An antibody Fv against a Vibrio DUF5655 protein

The surface covered by the antibody was a patch of strands and neighboring loops, where aromatic side chains lay among charged ones. It belonged to a DUF5655 domain-containing protein from Vibrio, and the sequence used may represent just one domain.

Target: MNTQSKTDFDEINAFLQSQHKETDESRSEVAFFEELTKQIQDKFGDQIRVYKENSMAGRWQEPLFTFSDGKRITVICERPNYIYQVSFIDDANDSRRLMLPVKPEYVDFDNKTATFYGRDNISEYVSDCISSILNK

Starting design: VH: QVQLTESGPGLVAPSQSLSITCTVSGFSLKYRPIHWVRQPPGKGLEWLVVIIPDGDTYYNSALKSRLSISKDNSKSQVFLKMNSLQTDDTAMYYCAREKLGLYWGQGTTLTVSS VL: DIELTQSPATLSVTPGDSVSLSCRASQSIRRFLHWYQQKSHESPRLLIKYISNRVSGIPSRFSGSGSGTDFTLSINSVETEDFGMYFCQQSYDLQYTFGGGTKLEIK

All structures and shifts in binding described here came from computation, with nothing measured. Numbering runs sequentially along each chain and follows no antibody scheme.

At the outset, heavy H35 and E98 hydrogen bonded to target Y82, and heavy P33, P53 and E98 lay against target Y117. Heavy L100 rested on target F109, while heavy R32 and K99 formed salt bridges with target D108. The light chain met target E78 and R79. Each step altered the working design, meaning the best one so far.

The first step combined heavy F27->Y with light Y96->L and gave a poorer predicted binder. Heavy F27 had grazed target E105, and light Y96 had grazed target R79 and Y82; neither replacement kept a steady contact. Heavy L100 gained packing on target T115, but heavy D54 left target D120. These small differences did not clearly explain the decline.

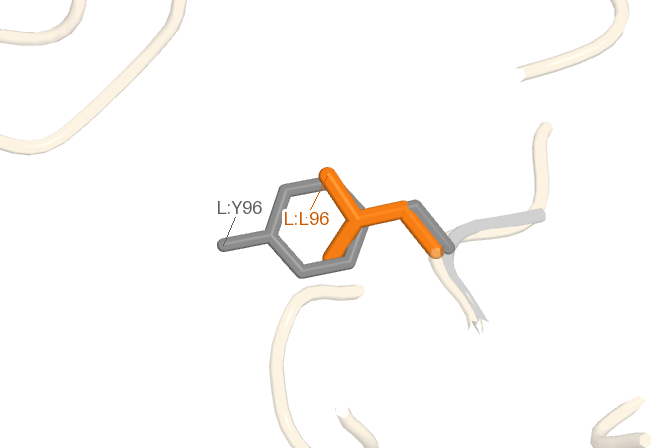
Light Y96->L, with the old binder laid onto the new pose, the old side chain gray and the new one orange; target residues, blue in these close-ups, are too distant to appear. Here and below, any dashes link polar atoms that lie close in one sampled model; the text follows the consensus of the predictions, so the two can differ.

With heavy R32->N, E98->G and L100->F, predicted binding was far weaker. The model could no longer place the antibody reliably. The changes removed the arginine that paired with target D108 and the glutamate that bonded to target Y82, and put a bulkier ring where leucine had met target F109. Any of these could have contributed.

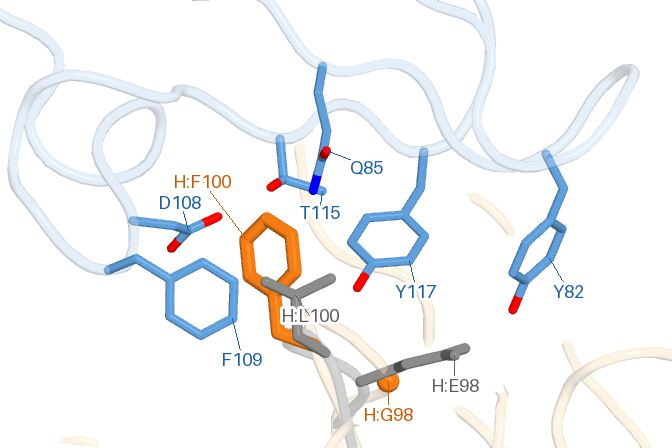
Heavy L100->F and E98->G, overlaid on the earlier pose near target Y82, F109 and Y117.

Heavy R32->M and E98->L together also scored far below the working design, again without a dependable pose. Methionine and leucine retained hydrophobic bulk, but could not reproduce the side-chain hydrogen bonds to the backbone of target E105 and the hydroxyl of target Y82. Bulk alone apparently did not suffice for this pair.

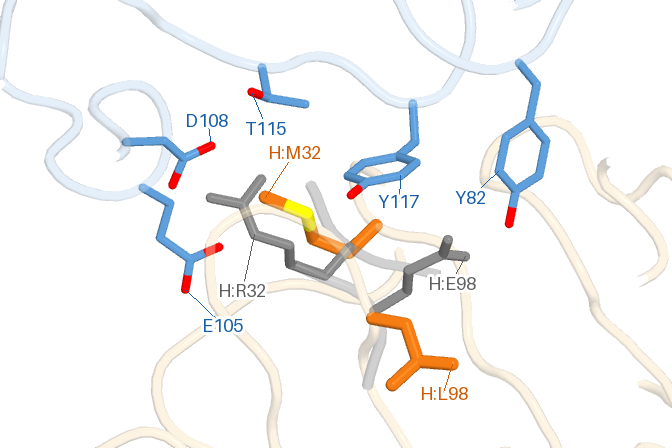
Heavy R32->M and E98->L, overlaid on the earlier pose near target Y82, E105 and D108.

The next step paired heavy K99->E with light L94->K and was expected to enhance affinity. Heavy position 99 gave up its salt bridge with target D108 and packed against target V107 instead. Light L94 had lain on target R79 and Y82, whereas the lysine only brushed R79, and light F32 gained contact with target E78. The interface may have settled into a better fit, though the contacts gave no clear reason. Both changes entered the working design.

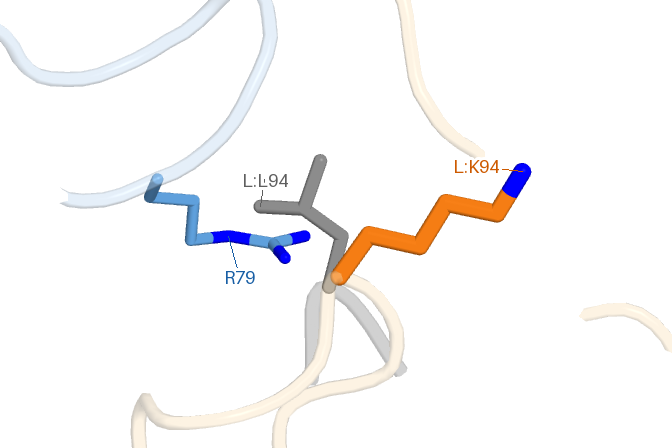
Light L94->K beside target R79, with the old binder laid onto the new pose.

Heavy D56->P with light S91->G left predicted binding about the same. The proline skimmed target N81, where aspartate had made no lasting contact, and the glycine backbone hydrogen bonded to target R79, which serine had by then only grazed. Light R30 gained a salt bridge with target E78, and light Y96 packed on target Y82. The extra contacts brought no net benefit, and neither change was kept.

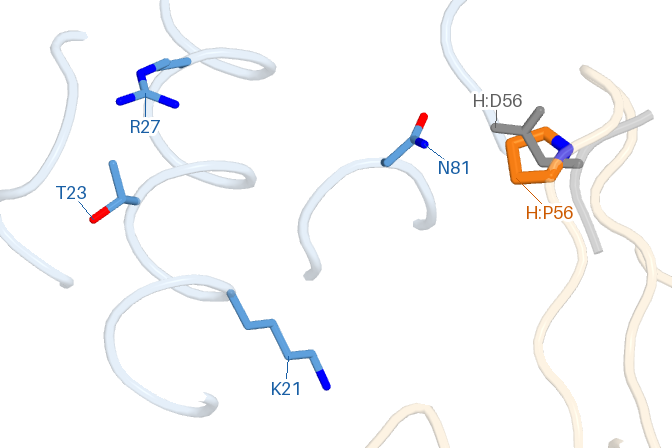
Heavy D56->P near target K21, T23, R27 and N81.

A variant carrying heavy E98->M, light R31->G and light S91->N was much less likely to bind, by the model. Methionine lost the glutamate's hold on target Y82 and Y117, glycine lost the salt bridge to target E78, and asparagine merely brushed target R79. The pose shifted: heavy E99 took over the bond to target Y82, while heavy L100 lost target F109 and Y117. Restoring that bond from a neighboring position evidently did not make up for the losses.

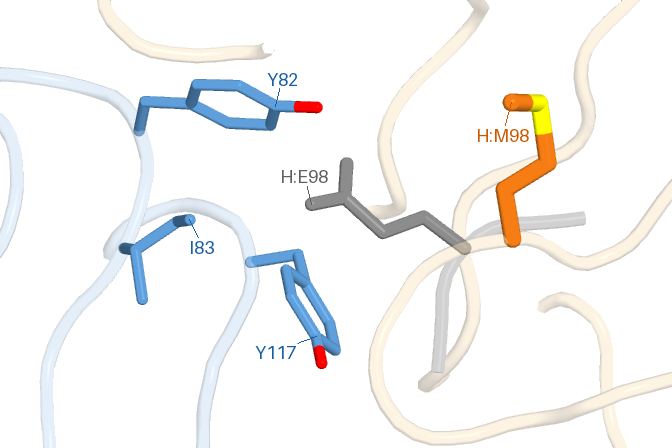
Heavy E98->M near target Y82, I83 and Y117.

Heavy I52->F, heavy D56->N and light N53->R were together expected to reduce affinity sharply. Phenylalanine still lay on target Y82, arginine still lay on target F109, and heavy position 56 remained unengaged. However, heavy E98 stopped packing on target Y82, and light F32 left target E78. The larger side chains may have crowded their neighbors out of place.

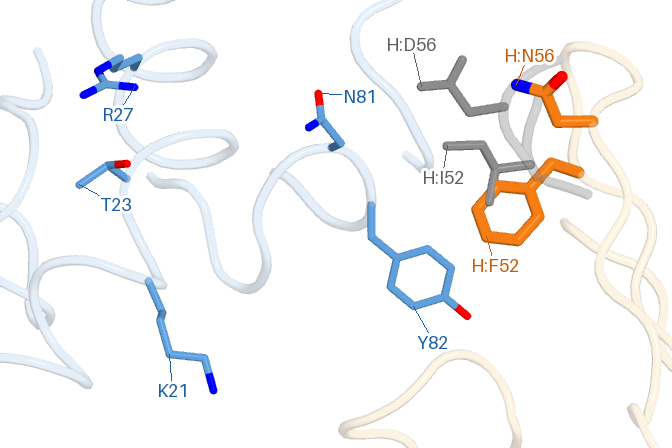
Heavy I52->F and D56->N near target K21, N81 and Y82.

Combining heavy R32->T with P53->I produced a far poorer predicted binder, with no trustworthy pose. In the working design, heavy R32 now hydrogen bonded to the backbone of target P104 and Y106 and stretched across target V107 and Y117. Threonine was probably too short to do the same, and isoleucine replaced a compact proline that had also rested on target Y117.

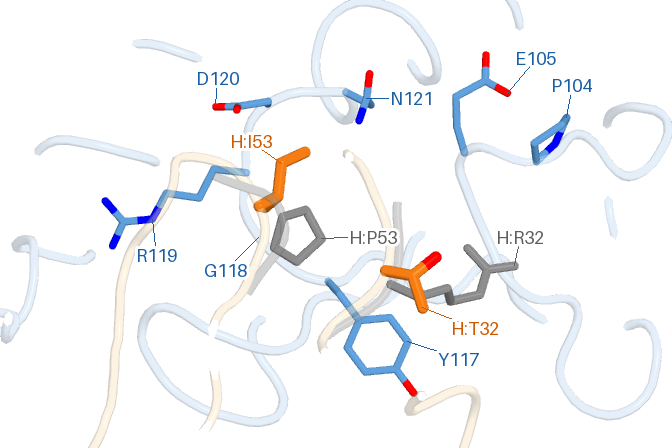
Heavy R32->T and P53->I, overlaid on the earlier pose near target P104, E105 and Y117.

Heavy P33->Y, light Y50->N and light D93->N scored far below the working design. The binding mode became uncertain. Heavy P33 had touched both target Y82 and Y117, where a tyrosine may have been too large. Asparagine removed the ring that light Y50 had set against target F109, while light D93 had made only marginal contact with target R79.

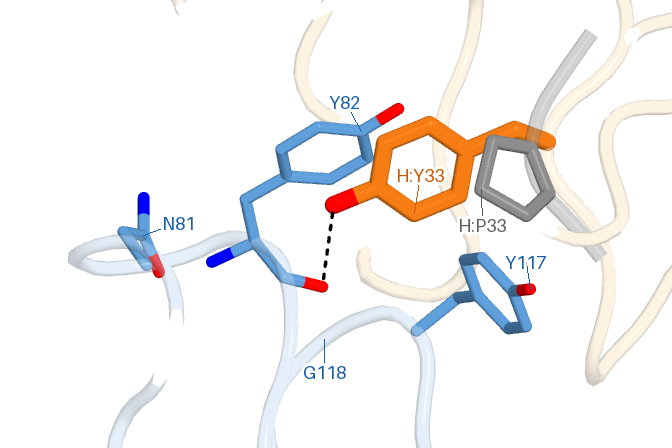
Heavy P33->Y near target N81, Y82 and Y117.

Predicted binding was much weaker after heavy R32->G, T57->S and L100->R. Glycine lost the contacts of heavy R32, and position 57 stayed clear of the target. The arginine at 100 kept the backbone bond to target Y117 and formed a salt bridge with target D108, but gave up leucine's packing on target V107 and F109. In the shifted pose, heavy Y58 bonded to target N81 and heavy E98 no longer packed on target Y82. The new polar contacts appeared a poor exchange for those lost.

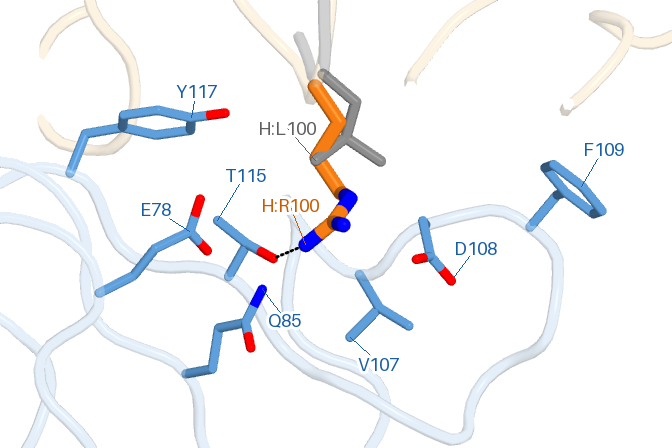
Heavy L100->R near target V107, D108, F109 and Y117.

Heavy D56->A with E98->D was expected to reduce affinity. Neither residue at position 56 held the target steadily, which made position 98 the likelier cause. Aspartate kept the charge and still met target Y117, but lost target Y82, presumably because it is one carbon shorter. Heavy E99 and L100 also came away from target V107.

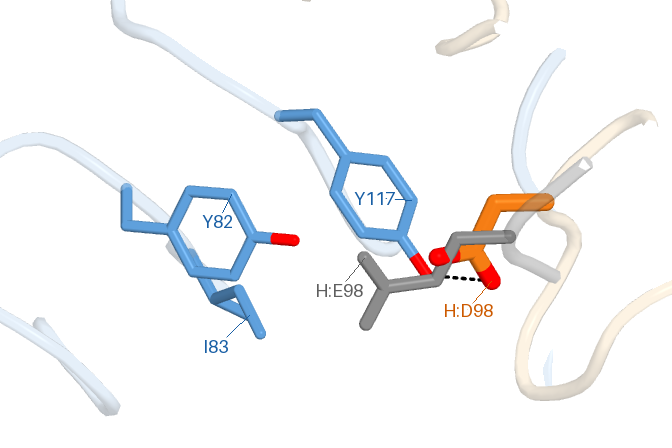
Heavy E98->D near target Y82, I83 and Y117.

The pairing of heavy E99->Y and L100->Q was far less likely to bind, by the model. The pose moved, with tyrosine lying on target D108, T115 and Y117 and bonding to the T115 backbone. Glutamine hydrogen bonded to target T115 and retained the backbone bond to Y117. Neither residue packed on target V107 or F109, suggesting that this greasy patch was better served by a hydrophobic partner than by hydrogen bonds nearby.

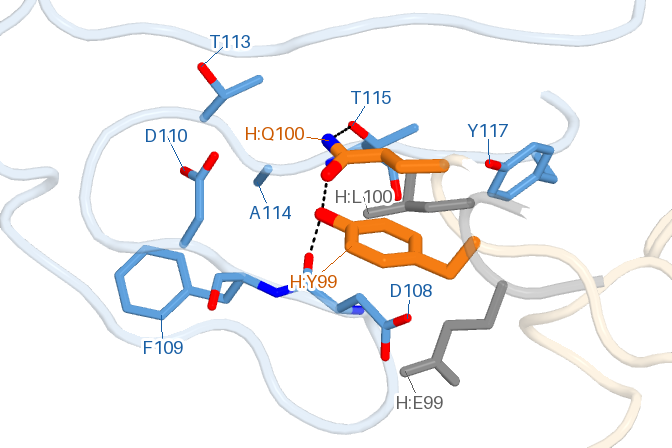
Heavy L100->Q and E99->Y near target D108, F109, T115 and Y117.

Heavy P33->K, heavy Y58->H and light F32->Y made a much poorer predicted binder. No convincing pose emerged. A long, charged lysine replaced the proline against target Y82 and Y117, histidine replaced a larger ring on target Y82, and a hydroxyl was added to the ring beside target E78. Their separate effects could not be resolved.

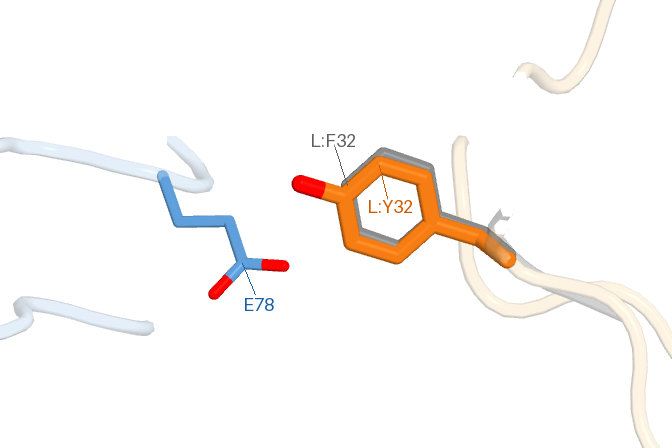
Light F32->Y, overlaid on the earlier pose beside target E78.

With heavy Y59->D, light N53->G and light Q95->P, the design scored above its predecessor. Heavy position 59 and light position 95 had no steady target contact before or after. Glycine gave up the asparagine's packing on target F109, and light Y96 lost a hydrogen bond to target Y82. The contacts therefore did not account for the gain, although an effect on loop shape was possible. All three changes joined the working design.

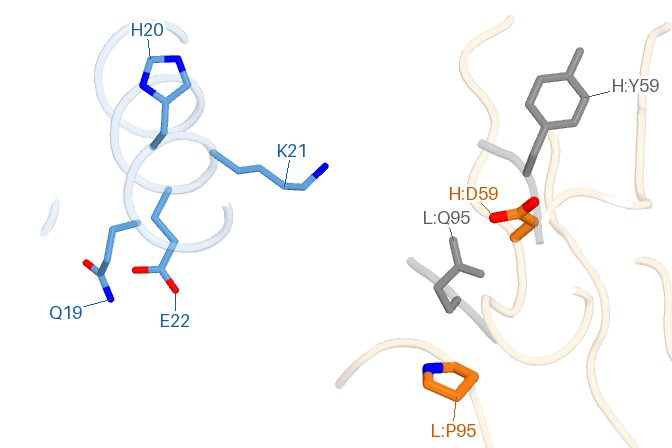
Heavy Y59->D and light Q95->P, shown with target Q19, H20, K21 and E22.

Heavy I52->F, heavy L100->I and light R31->K were expected to reduce affinity greatly. The model found no reliable arrangement. Phenylalanine again added bulk at target Y82, and lysine replaced an arginine that now lay on target F109. Isoleucine branches closer to the backbone than leucine and may have fitted target V107, F109 and T115 less well.

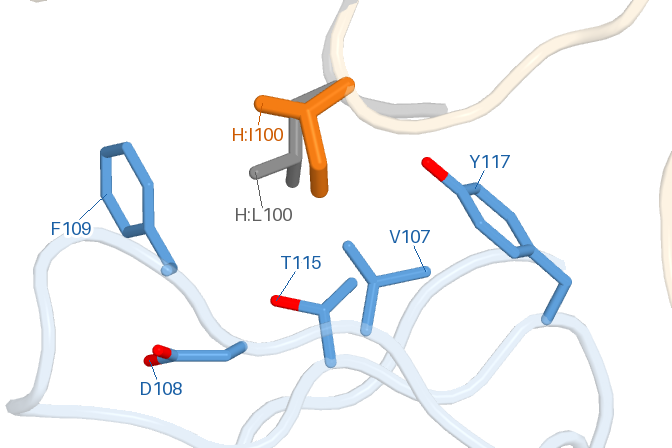
Heavy L100->I, overlaid on the earlier pose near target V107, F109 and T115.

For heavy I52->Y with light R30->Y, predicted binding was far weaker, and the pose was again undetermined. Light R30 had only skimmed target M56, whereas heavy I52 had packed on target Y82. Like the phenylalanine variants, this suggested limited room for a ring at heavy position 52.

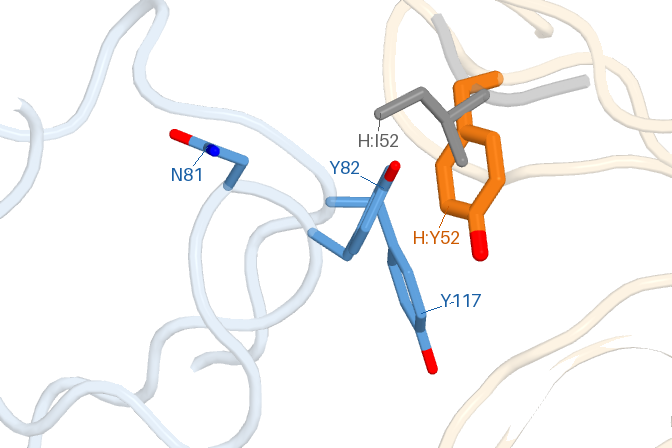
Heavy I52->Y near target N81, Y82 and Y117.

Heavy R32->K with D54->S scored far below the working design. Lysine preserved the charge but only grazed target Y106, losing the bonds to the target backbone and the packing on V107 and Y117. Serine dropped the faint contacts with target N81 and D120, and heavy P33 left target Y82. Arginine's flat guanidinium group, with its several hydrogen bond donors, probably mattered more than charge alone.

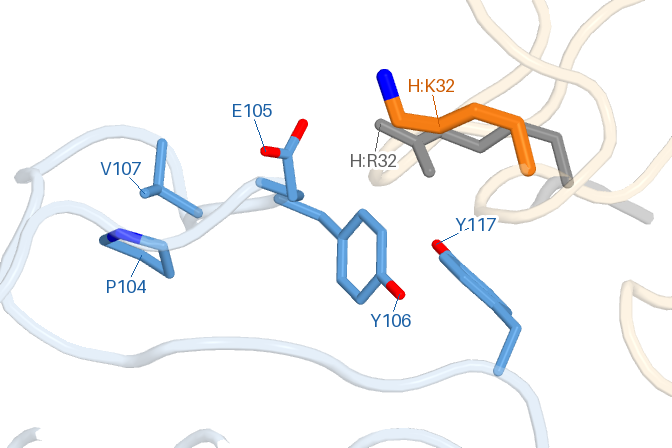
Heavy R32->K near target P104, Y106, V107 and Y117.

The best design overall carried heavy Y59->D and K99->E with light N53->G, L94->K and Q95->P. It was a far better predicted binder than the start, though its modelled interface was only moderately certain and placed light K94 near the like-charged target K21.

Final design: VH: QVQLTESGPGLVAPSQSLSITCTVSGFSLKYRPIHWVRQPPGKGLEWLVVIIPDGDTYDNSALKSRLSISKDNSKSQVFLKMNSLQTDDTAMYYCAREELGLYWGQGTTLTVSS VL: DIELTQSPATLSVTPGDSVSLSCRASQSIRRFLHWYQQKSHESPRLLIKYISGRVSGIPSRFSGSGSGTDFTLSINSVETEDFGMYFCQQSYDKPYTFGGGTKLEIK

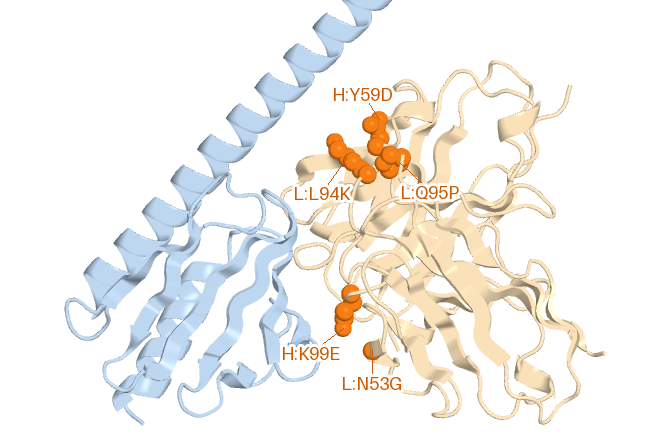
The final complex, with the target pale blue, the binder pale orange and side chains that differ from the start as orange spheres.

Since changes always came in groups, the preferences at single positions remain inferences. The predictions favored an interface built around target Y82 and Y117, with compact heavy P33, I52 and P53 against the rings, and heavy H35 and a glutamate at heavy 98 bonding to Y82. They favored arginine at heavy 32 to reach the backbone of target P104 and Y106, and leucine at heavy 100 to cover target V107, F109 and T115. In support, heavy E99 lay on target V107, light R31 and Y50 lay on target F109, and light S91, Y92 and Y96 bonded to target R79.

The predictions disfavored bulky replacements at heavy 33 and 52, and every substitute tried at heavy 32, 98 and 100, even close relatives. New salt bridges or hydrogen bonds did not compensate for lost core packing. Both predicted gains came from steps that left those core residues intact and altered the positions around them.